Reading a minibinder interface, variant by variant

A tyrosine is the only aromatic residue in this binding site, which spans helices, strand edges and loops of a resolvase/invertase-type recombinase catalytic domain-containing protein from Pedobacter. The binder has 72 residues and meets the site mainly with its second strand and first helix. All structures and binding effects here are model predictions, not experimental findings.

Target sequence: MKEEGKGLLAVGYARIGRSGDMRDLDRQAEQIYNFCQKHGIKLNLVLSEQGERGMSWKILEDILKESNRRLDMVVVAEMGNLSRDVGWLLLKQAEFESRYGVELISVRGSQLSVDKNGEMRMG

Starting binder: MKNNLRFYIEAKEGDFDITIFADEDSKELILLLFKLLVKYKFKVEFKPKNKDDSKKVAEKYKKEFEKIKKEQ

Predicted complex (target, then binder):
């Protein structure tokens, strides 16, 4: 779906496990970039890290807080890159929406809903 | 193509990267990122991801980072 992304501003996040291949971080960033490009979403930067969610994620959350609602979305390649805890993901999506006006979405999940959260279909 | 800029930020449990897609409309967000990096007192190195135009973009943003660092 192409009409929903036009004019929107995004930040990306990528993460691999401690034993993961660094090329997977580049692949995630590329997937995020290609998704944003396809839908006319302006991708400003991608924060990435290897291991547990740490300083890159903290800096991302600080950016959302400090940007004064100027950002529209946070994009990940897959929600599993962020967390395997569905409850945490649902709470985080609600928090991002209510506190920052930001939609947390995934490239993979834009075509598949987890619970009812897949209401954000870009395609 | 787009110019990508990657940062290595010193941390106790390894490096993390920040890829910047150099775009005029994203400058405010990049400057905010730099203020946060200075606030947390990270040691930041600017490394171009590609060898073509990214070196020039990396130097541009390195100068902006140093300017913000001096203002602290």

Mutations are always in the binder. Each variant is built on the reference, initially the starting design, and replaces it only if predicted to do better.

1. In which direction do I18Y and Y40Q push predicted binding? Binder I18 lies on the strand against target L47, while Y40, on the helix, hydrogen-bonds to target K58 and D62. Downward. Y18 moves to target E49 and M55, and Q40 only grazes M55. Losing the hydrophobic contact with L47, the tyrosine's hydrogen bonds, or both could explain the drop.

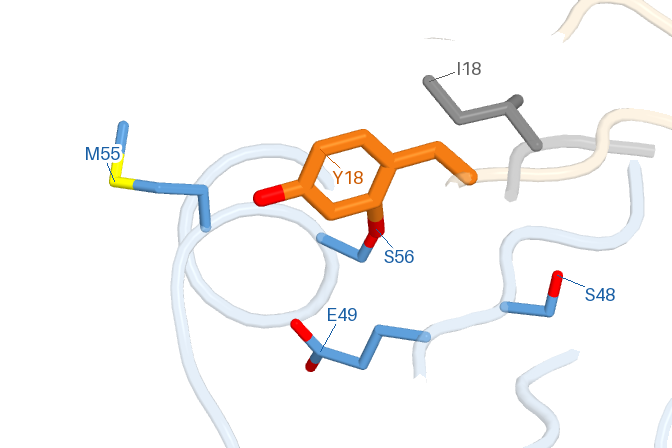
I18Y near target S48, E49, M55 and S56, with the old binder laid onto the new pose; close-ups show old side chains gray, new ones orange and target residues blue. Throughout, dashed lines are the polar contacts of just the one model drawn; some don't hold up in repeat predictions, and the text doesn't count them.

2. Where does the L36A, L37E variant land relative to the reference? On the binder helix, L36 rests against target D62 and I63, and L37 brushes I59. Below it, by prediction, and without a reliable pose. Alanine removes most of a hydrophobic side chain, and glutamate adds charge near acidic D62; either may unsettle the helix contact.

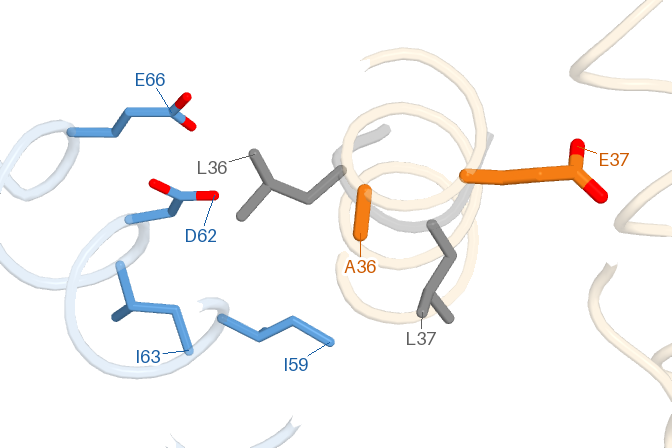
L36A and L37E with target I59, D62, I63 and E66.

3. Is modelled complex formation favoured or disfavoured by L32Q and L36M? Both helix leucines touch target I63, with L32 also reaching E66 and L36 reaching D62. Disfavoured. The binder shifts, Q32 meets target R69, and M36 lies against D62 and E66. Neither now covers I63, which suggests that this hydrophobic spot matters.

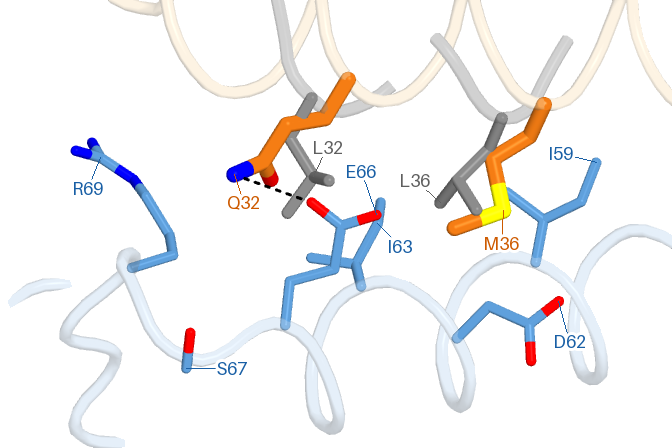
L32Q and L36M with target I63, E66, R69 and their neighbours.

4. Which way do I18V and L32R move expected binding? The binder's I18 contacts target L47, and its L32 contacts I63 and E66. Sharply downward, and no dependable pose emerges. Arginine might pair with E66, but it also brings charge beside hydrophobic I63, while valine shortens the reach toward L47. Their effects cannot be separated.

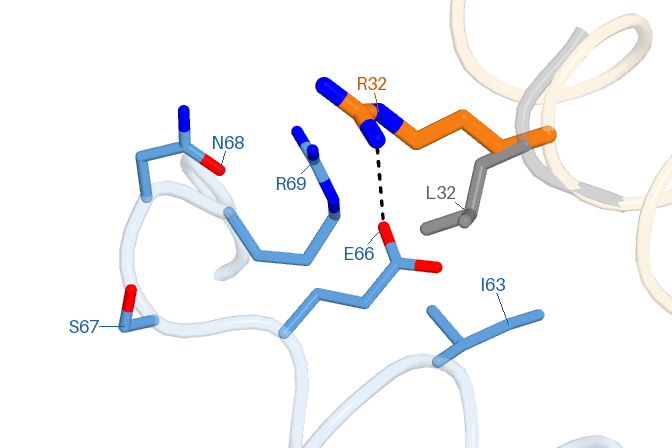
L32R with target I63, E66, S67, N68 and R69.

5. How does the D23N, Y40F variant compare with the reference? Binder loop residue D23 hardly touches target K42, whereas Y40 hydrogen-bonds to K58 and D62. The prediction puts it on par, so the reference stays. In a shifted pose, N23 bonds to the backbone of target L43 and F40 lies against K58 and I59. The tyrosine hydroxyl seems dispensable, although the new contacts could be compensating.

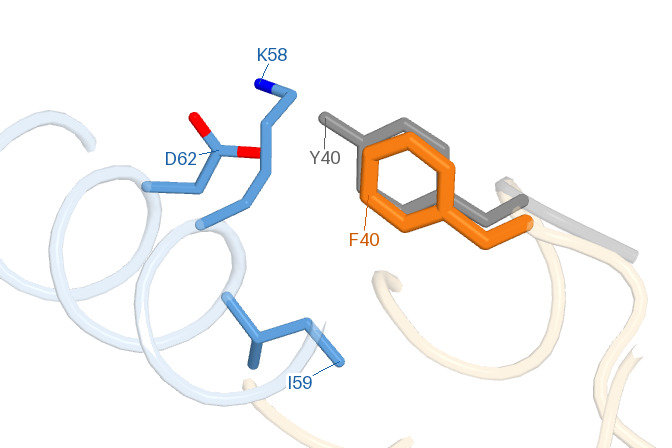
Y40F with target K58, I59 and D62.

6. Do L32F and Y40D favour or disfavour the computed complex? They replace the binder leucine on target I63 and E66 and the tyrosine bonded to K58 and D62. They disfavour it. F32 keeps the leucine's partners and adds target D62, but D40 merely brushes M55. Together with Y40Q and Y40F, this hints that position 40 benefits from a ring.

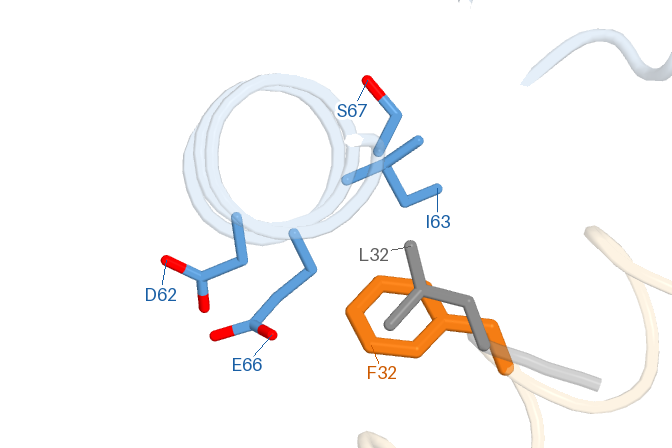
L32F with target D62, I63, E66 and S67.

7. In which direction do L33I and L36W push predicted binding? Both binder leucines sit against target I63, and L36 also meets D62. Downward. I33 adds target L45 and I59, while W36 spreads over M55, K58 and I59 and hydrogen-bonds to D62. Despite these gains, the bulky indole may be displacing the binder: the pose shifts and the salt bridge from binder R6 to target D26 disappears.

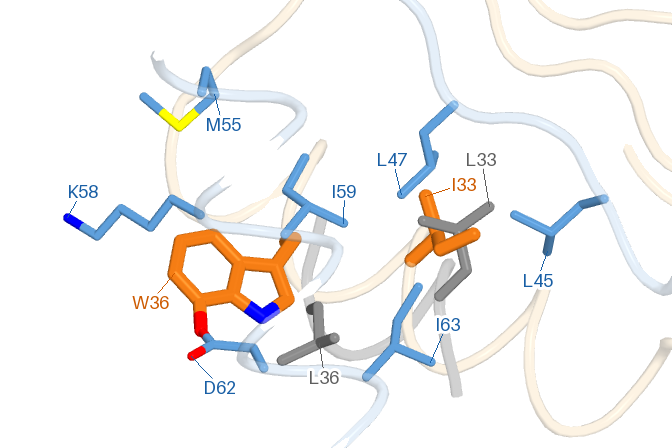
L33I and L36W with target L45, M55, K58, I59, D62 and I63.

8. Where does the D17E, L29I variant land? Binder D17 hydrogen-bonds to target S48 along the strand, and helix residue L29 nestles among N44, L45, I63 and L71. Above the reference in the model, so both mutations carry forward. E17 has no stable partner and I29 keeps all but I63. As the pose shifts, binder T19 takes over the bonding to S48. Branched isoleucine may fit its pocket better, but the contacts offer no clear explanation.

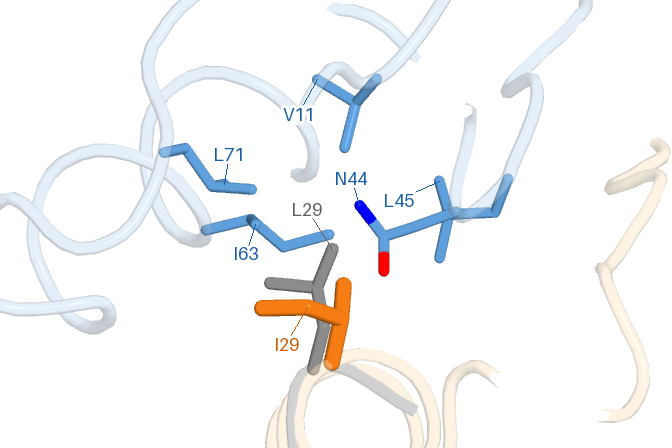
L29I with target V11, N44, L45, I63 and L71.

9. Is complex formation predicted to gain or lose from N3Y and L32Q? Binder loop residue N3 grazes target Y33, and L32 now covers I63, E66 and S67. It loses. Y3 finds no lasting contact, and the pose moves. Q32 still touches target I63 and bonds to its backbone, but leaves E66 and S67. A polar amide is probably a poor substitute for leucine here.

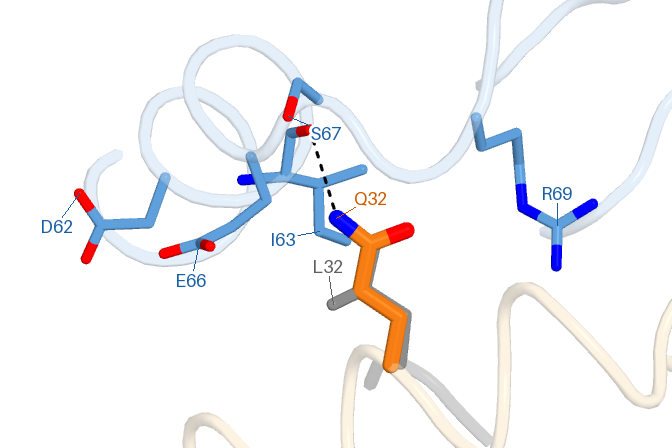
L32Q with target D62, I63, E66, S67 and R69.

10. Which way do F21L and L37V send modelled binding? The binder's strand residue F21 touches target D26, A29 and V46, with a backbone bond to V46; L37 skims I59. Downward. L21 settles on target Y33 and L43, V37 has no steady partner, and binder T19 loses its bonds to S48. The larger aromatic ring may help seat the strand.

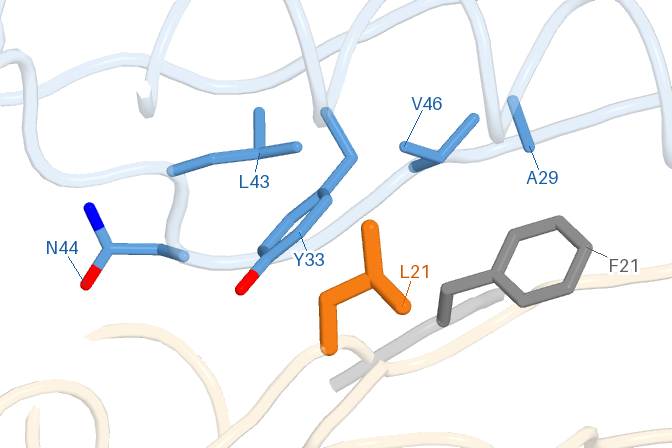
F21L with target A29, Y33, L43, N44 and V46, the old binder laid onto the new pose.

11. Where does the D23E, I29L variant stand against the reference? Binder D23 now forms a salt bridge with target K42 and a backbone bond with N44, while I29 contacts N44, L45 and L71. Below it, the model predicts. E23 keeps the backbone bond but loses the salt bridge, and L29 lets go of target L45. Even with charge and hydrophobicity conserved, length and branching appear to count.

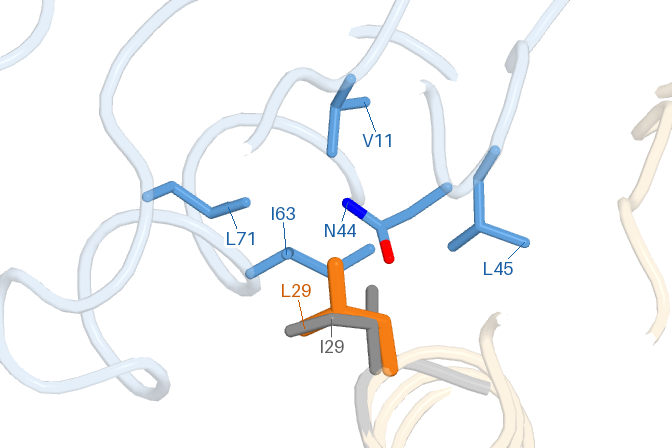
I29L with target V11, N44, L45, I63 and L71.

12. Is the modelled complex favoured or disfavoured by D25E and S26T? Near the start of the binder helix, D25 scarcely reaches target K42, and S26 hydrogen-bonds to N44. Favoured, and this variant becomes the reference. E25 forms a salt bridge with K42, and T26 rests against both K42 and N44. The longer acid and added methyl group plausibly fit this target loop more closely. The pose also shifts, restoring the backbone bond between binder position 17 and target S48.

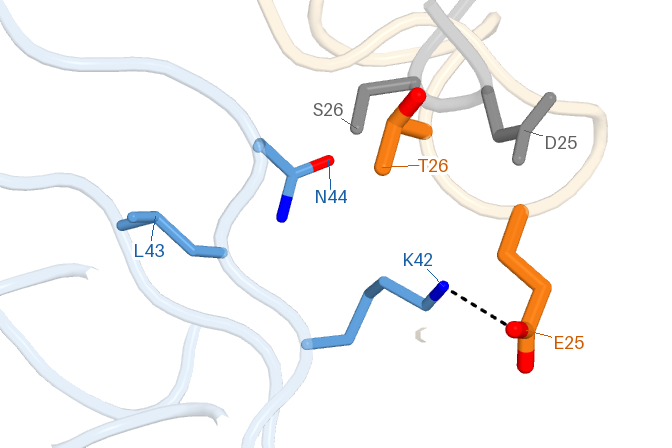
D25E and S26T with target K42, L43 and N44.

13. In which direction do F16V and L33A push expected binding? On the binder strand, F16 lies over target E49, M55 and S56; on the helix, L33 touches L45 and I63. Nowhere; it stays about level, and neither mutation is kept. V16 contacts target M55 and I59, while A33 barely reaches the leucine's partners. Both changes may be harmless, or a gain may be cancelling a loss.

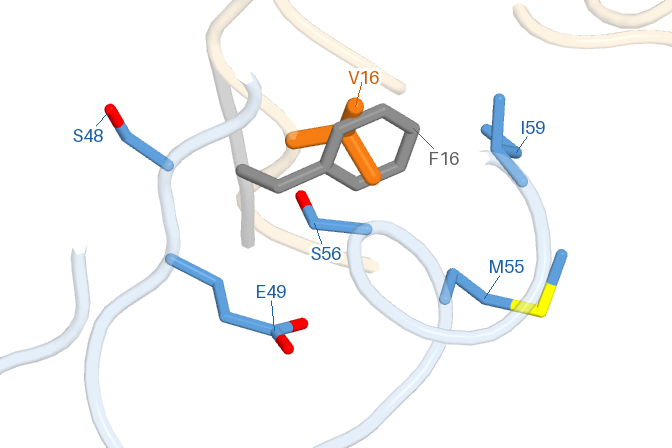
F16V with target S48, E49, M55, S56 and I59.

14. Where does the L5D, F16V variant land relative to the reference? Binder L5 sits in a loop with no regular target contact, and F16 covers target E49, M55 and S56. Far above it in the prediction, making this the new reference. V16 again takes target M55 and I59, and binder I18 gains L45. Compact valine may suit this hydrophobic patch. D5 has no steady partner, so contacts cannot explain any part it plays, and neither mutation earns sole credit.

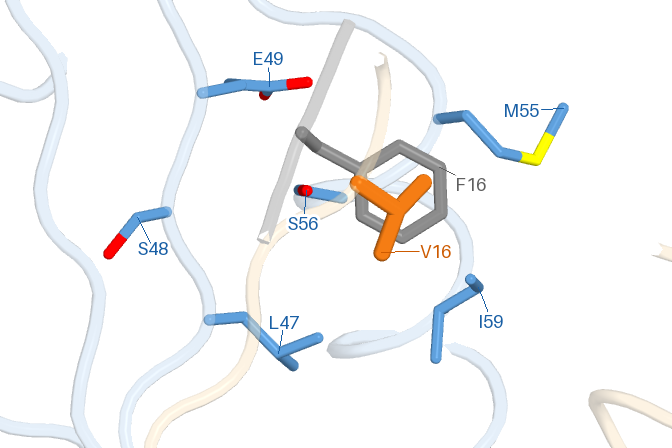
F16V with target L47, S48, E49, M55, S56 and I59.

15. Do V16F and I29L favour or disfavour predicted association? Binder V16 touches target M55 and I59, and I29 touches N44 and L71. They disfavour it strongly. Both restored residues keep those partners, with F16 adding target S56 and L29 adding I63, while binder D23 packs less against K42. The contacts hardly account for so large a fall, but it agrees with a preference for valine and isoleucine at these positions.

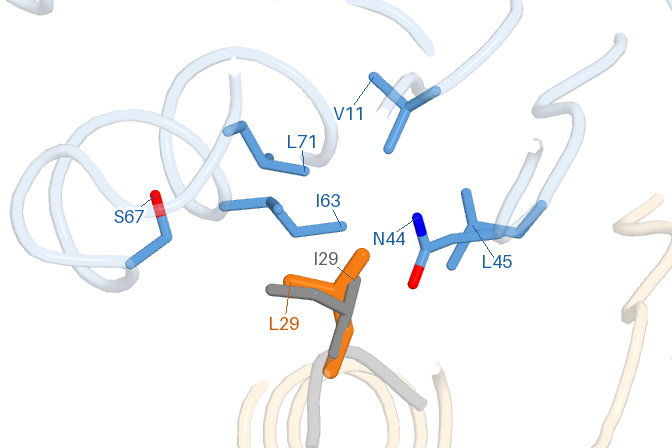
I29L with target N44, L45, I63, L71 and nearby residues.

16. Which way do D23W and F42M move computed binding? Both are binder loop positions: D23 pairs with target K42, and F42 rests on M55 and I59. Downward. The pose changes as W23 spreads across target Y33, L43, L45 and V46, and M42 holds no steady contact. The new surface apparently fails to repay the lost salt bridge and phenylalanine contact.

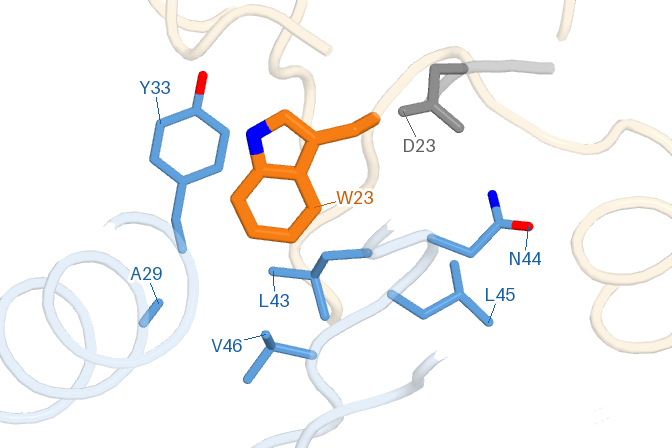
D23W with target Y33, L43, N44, L45 and V46, the old binder laid onto the new pose.

17. How does the I29G, L36W variant compare with the reference? Along the binder helix, I29 meets target N44 and L71, and L36 meets D62 and I63. It is predicted to fall far below, with no trustworthy pose. Glycine removes a hydrophobic anchor and tends to weaken helices, while tryptophan may crowd the interface.

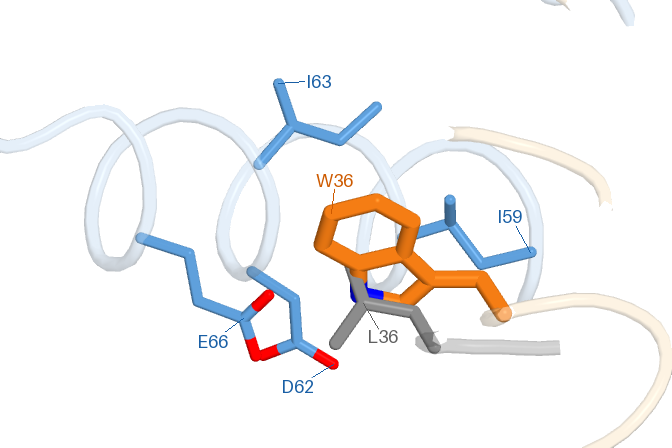
L36W with target I59, D62, I63 and E66.

18. Is modelled complex formation favoured or disfavoured by N3V and T26H? Binder N3 just brushes target Y33, and T26 fits against K42 and N44. Strongly disfavoured. V3 has no consistent partner, H26 turns to target L9, and binder D23 loses its salt bridge to K42. Histidine is probably too bulky for this corner, though its effect is not isolated.

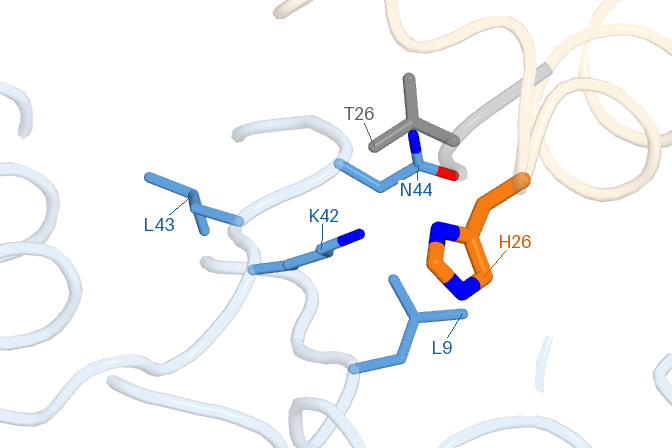
T26H with target L9, K42, L43 and N44.

The best design overall is variant 14, which carries L5D, F16V, D17E, D25E, S26T and L29I. Its modelled interface is confident, and it is predicted to bind far better than the start.

Final binder: MKNNDRFYIEAKEGDVEITIFADEETKEIILLLFKLLVKYKFKVEFKPKNKDDSKKVAEKYKKEFEKIKKEQ

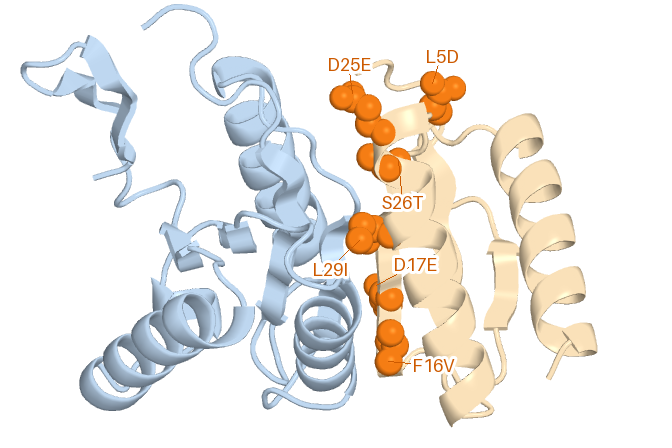
The whole final complex, with the target pale blue, the binder pale orange and side chains that differ from the start as orange spheres.

What does this target want? Since mutations come in pairs, each preference is an inference. The predictions favour a binder strand whose positions 17, 19 and 21 make backbone bonds with target S48, V46 and N44. Along it, they favour compact V16 on target M55 and I59, I18 on L45 and L47, and aromatic F21 beside Y33.

On the binder helix, they favour I29 against target N44 and L71, and leucines at 32 and 36 covering I63; position 33 may tolerate something smaller. Aromatic rings suit binder positions 40 and 42, near target M55, K58 and I59. Around target K42, the preferred set is acidic D23 and E25 with a small T26. The predictions argue against polar or charged residues at binder position 32, glycine at 29, small polar residues at 40, and bulky rings at 18, 23, 26 or 36, even where these add contacts.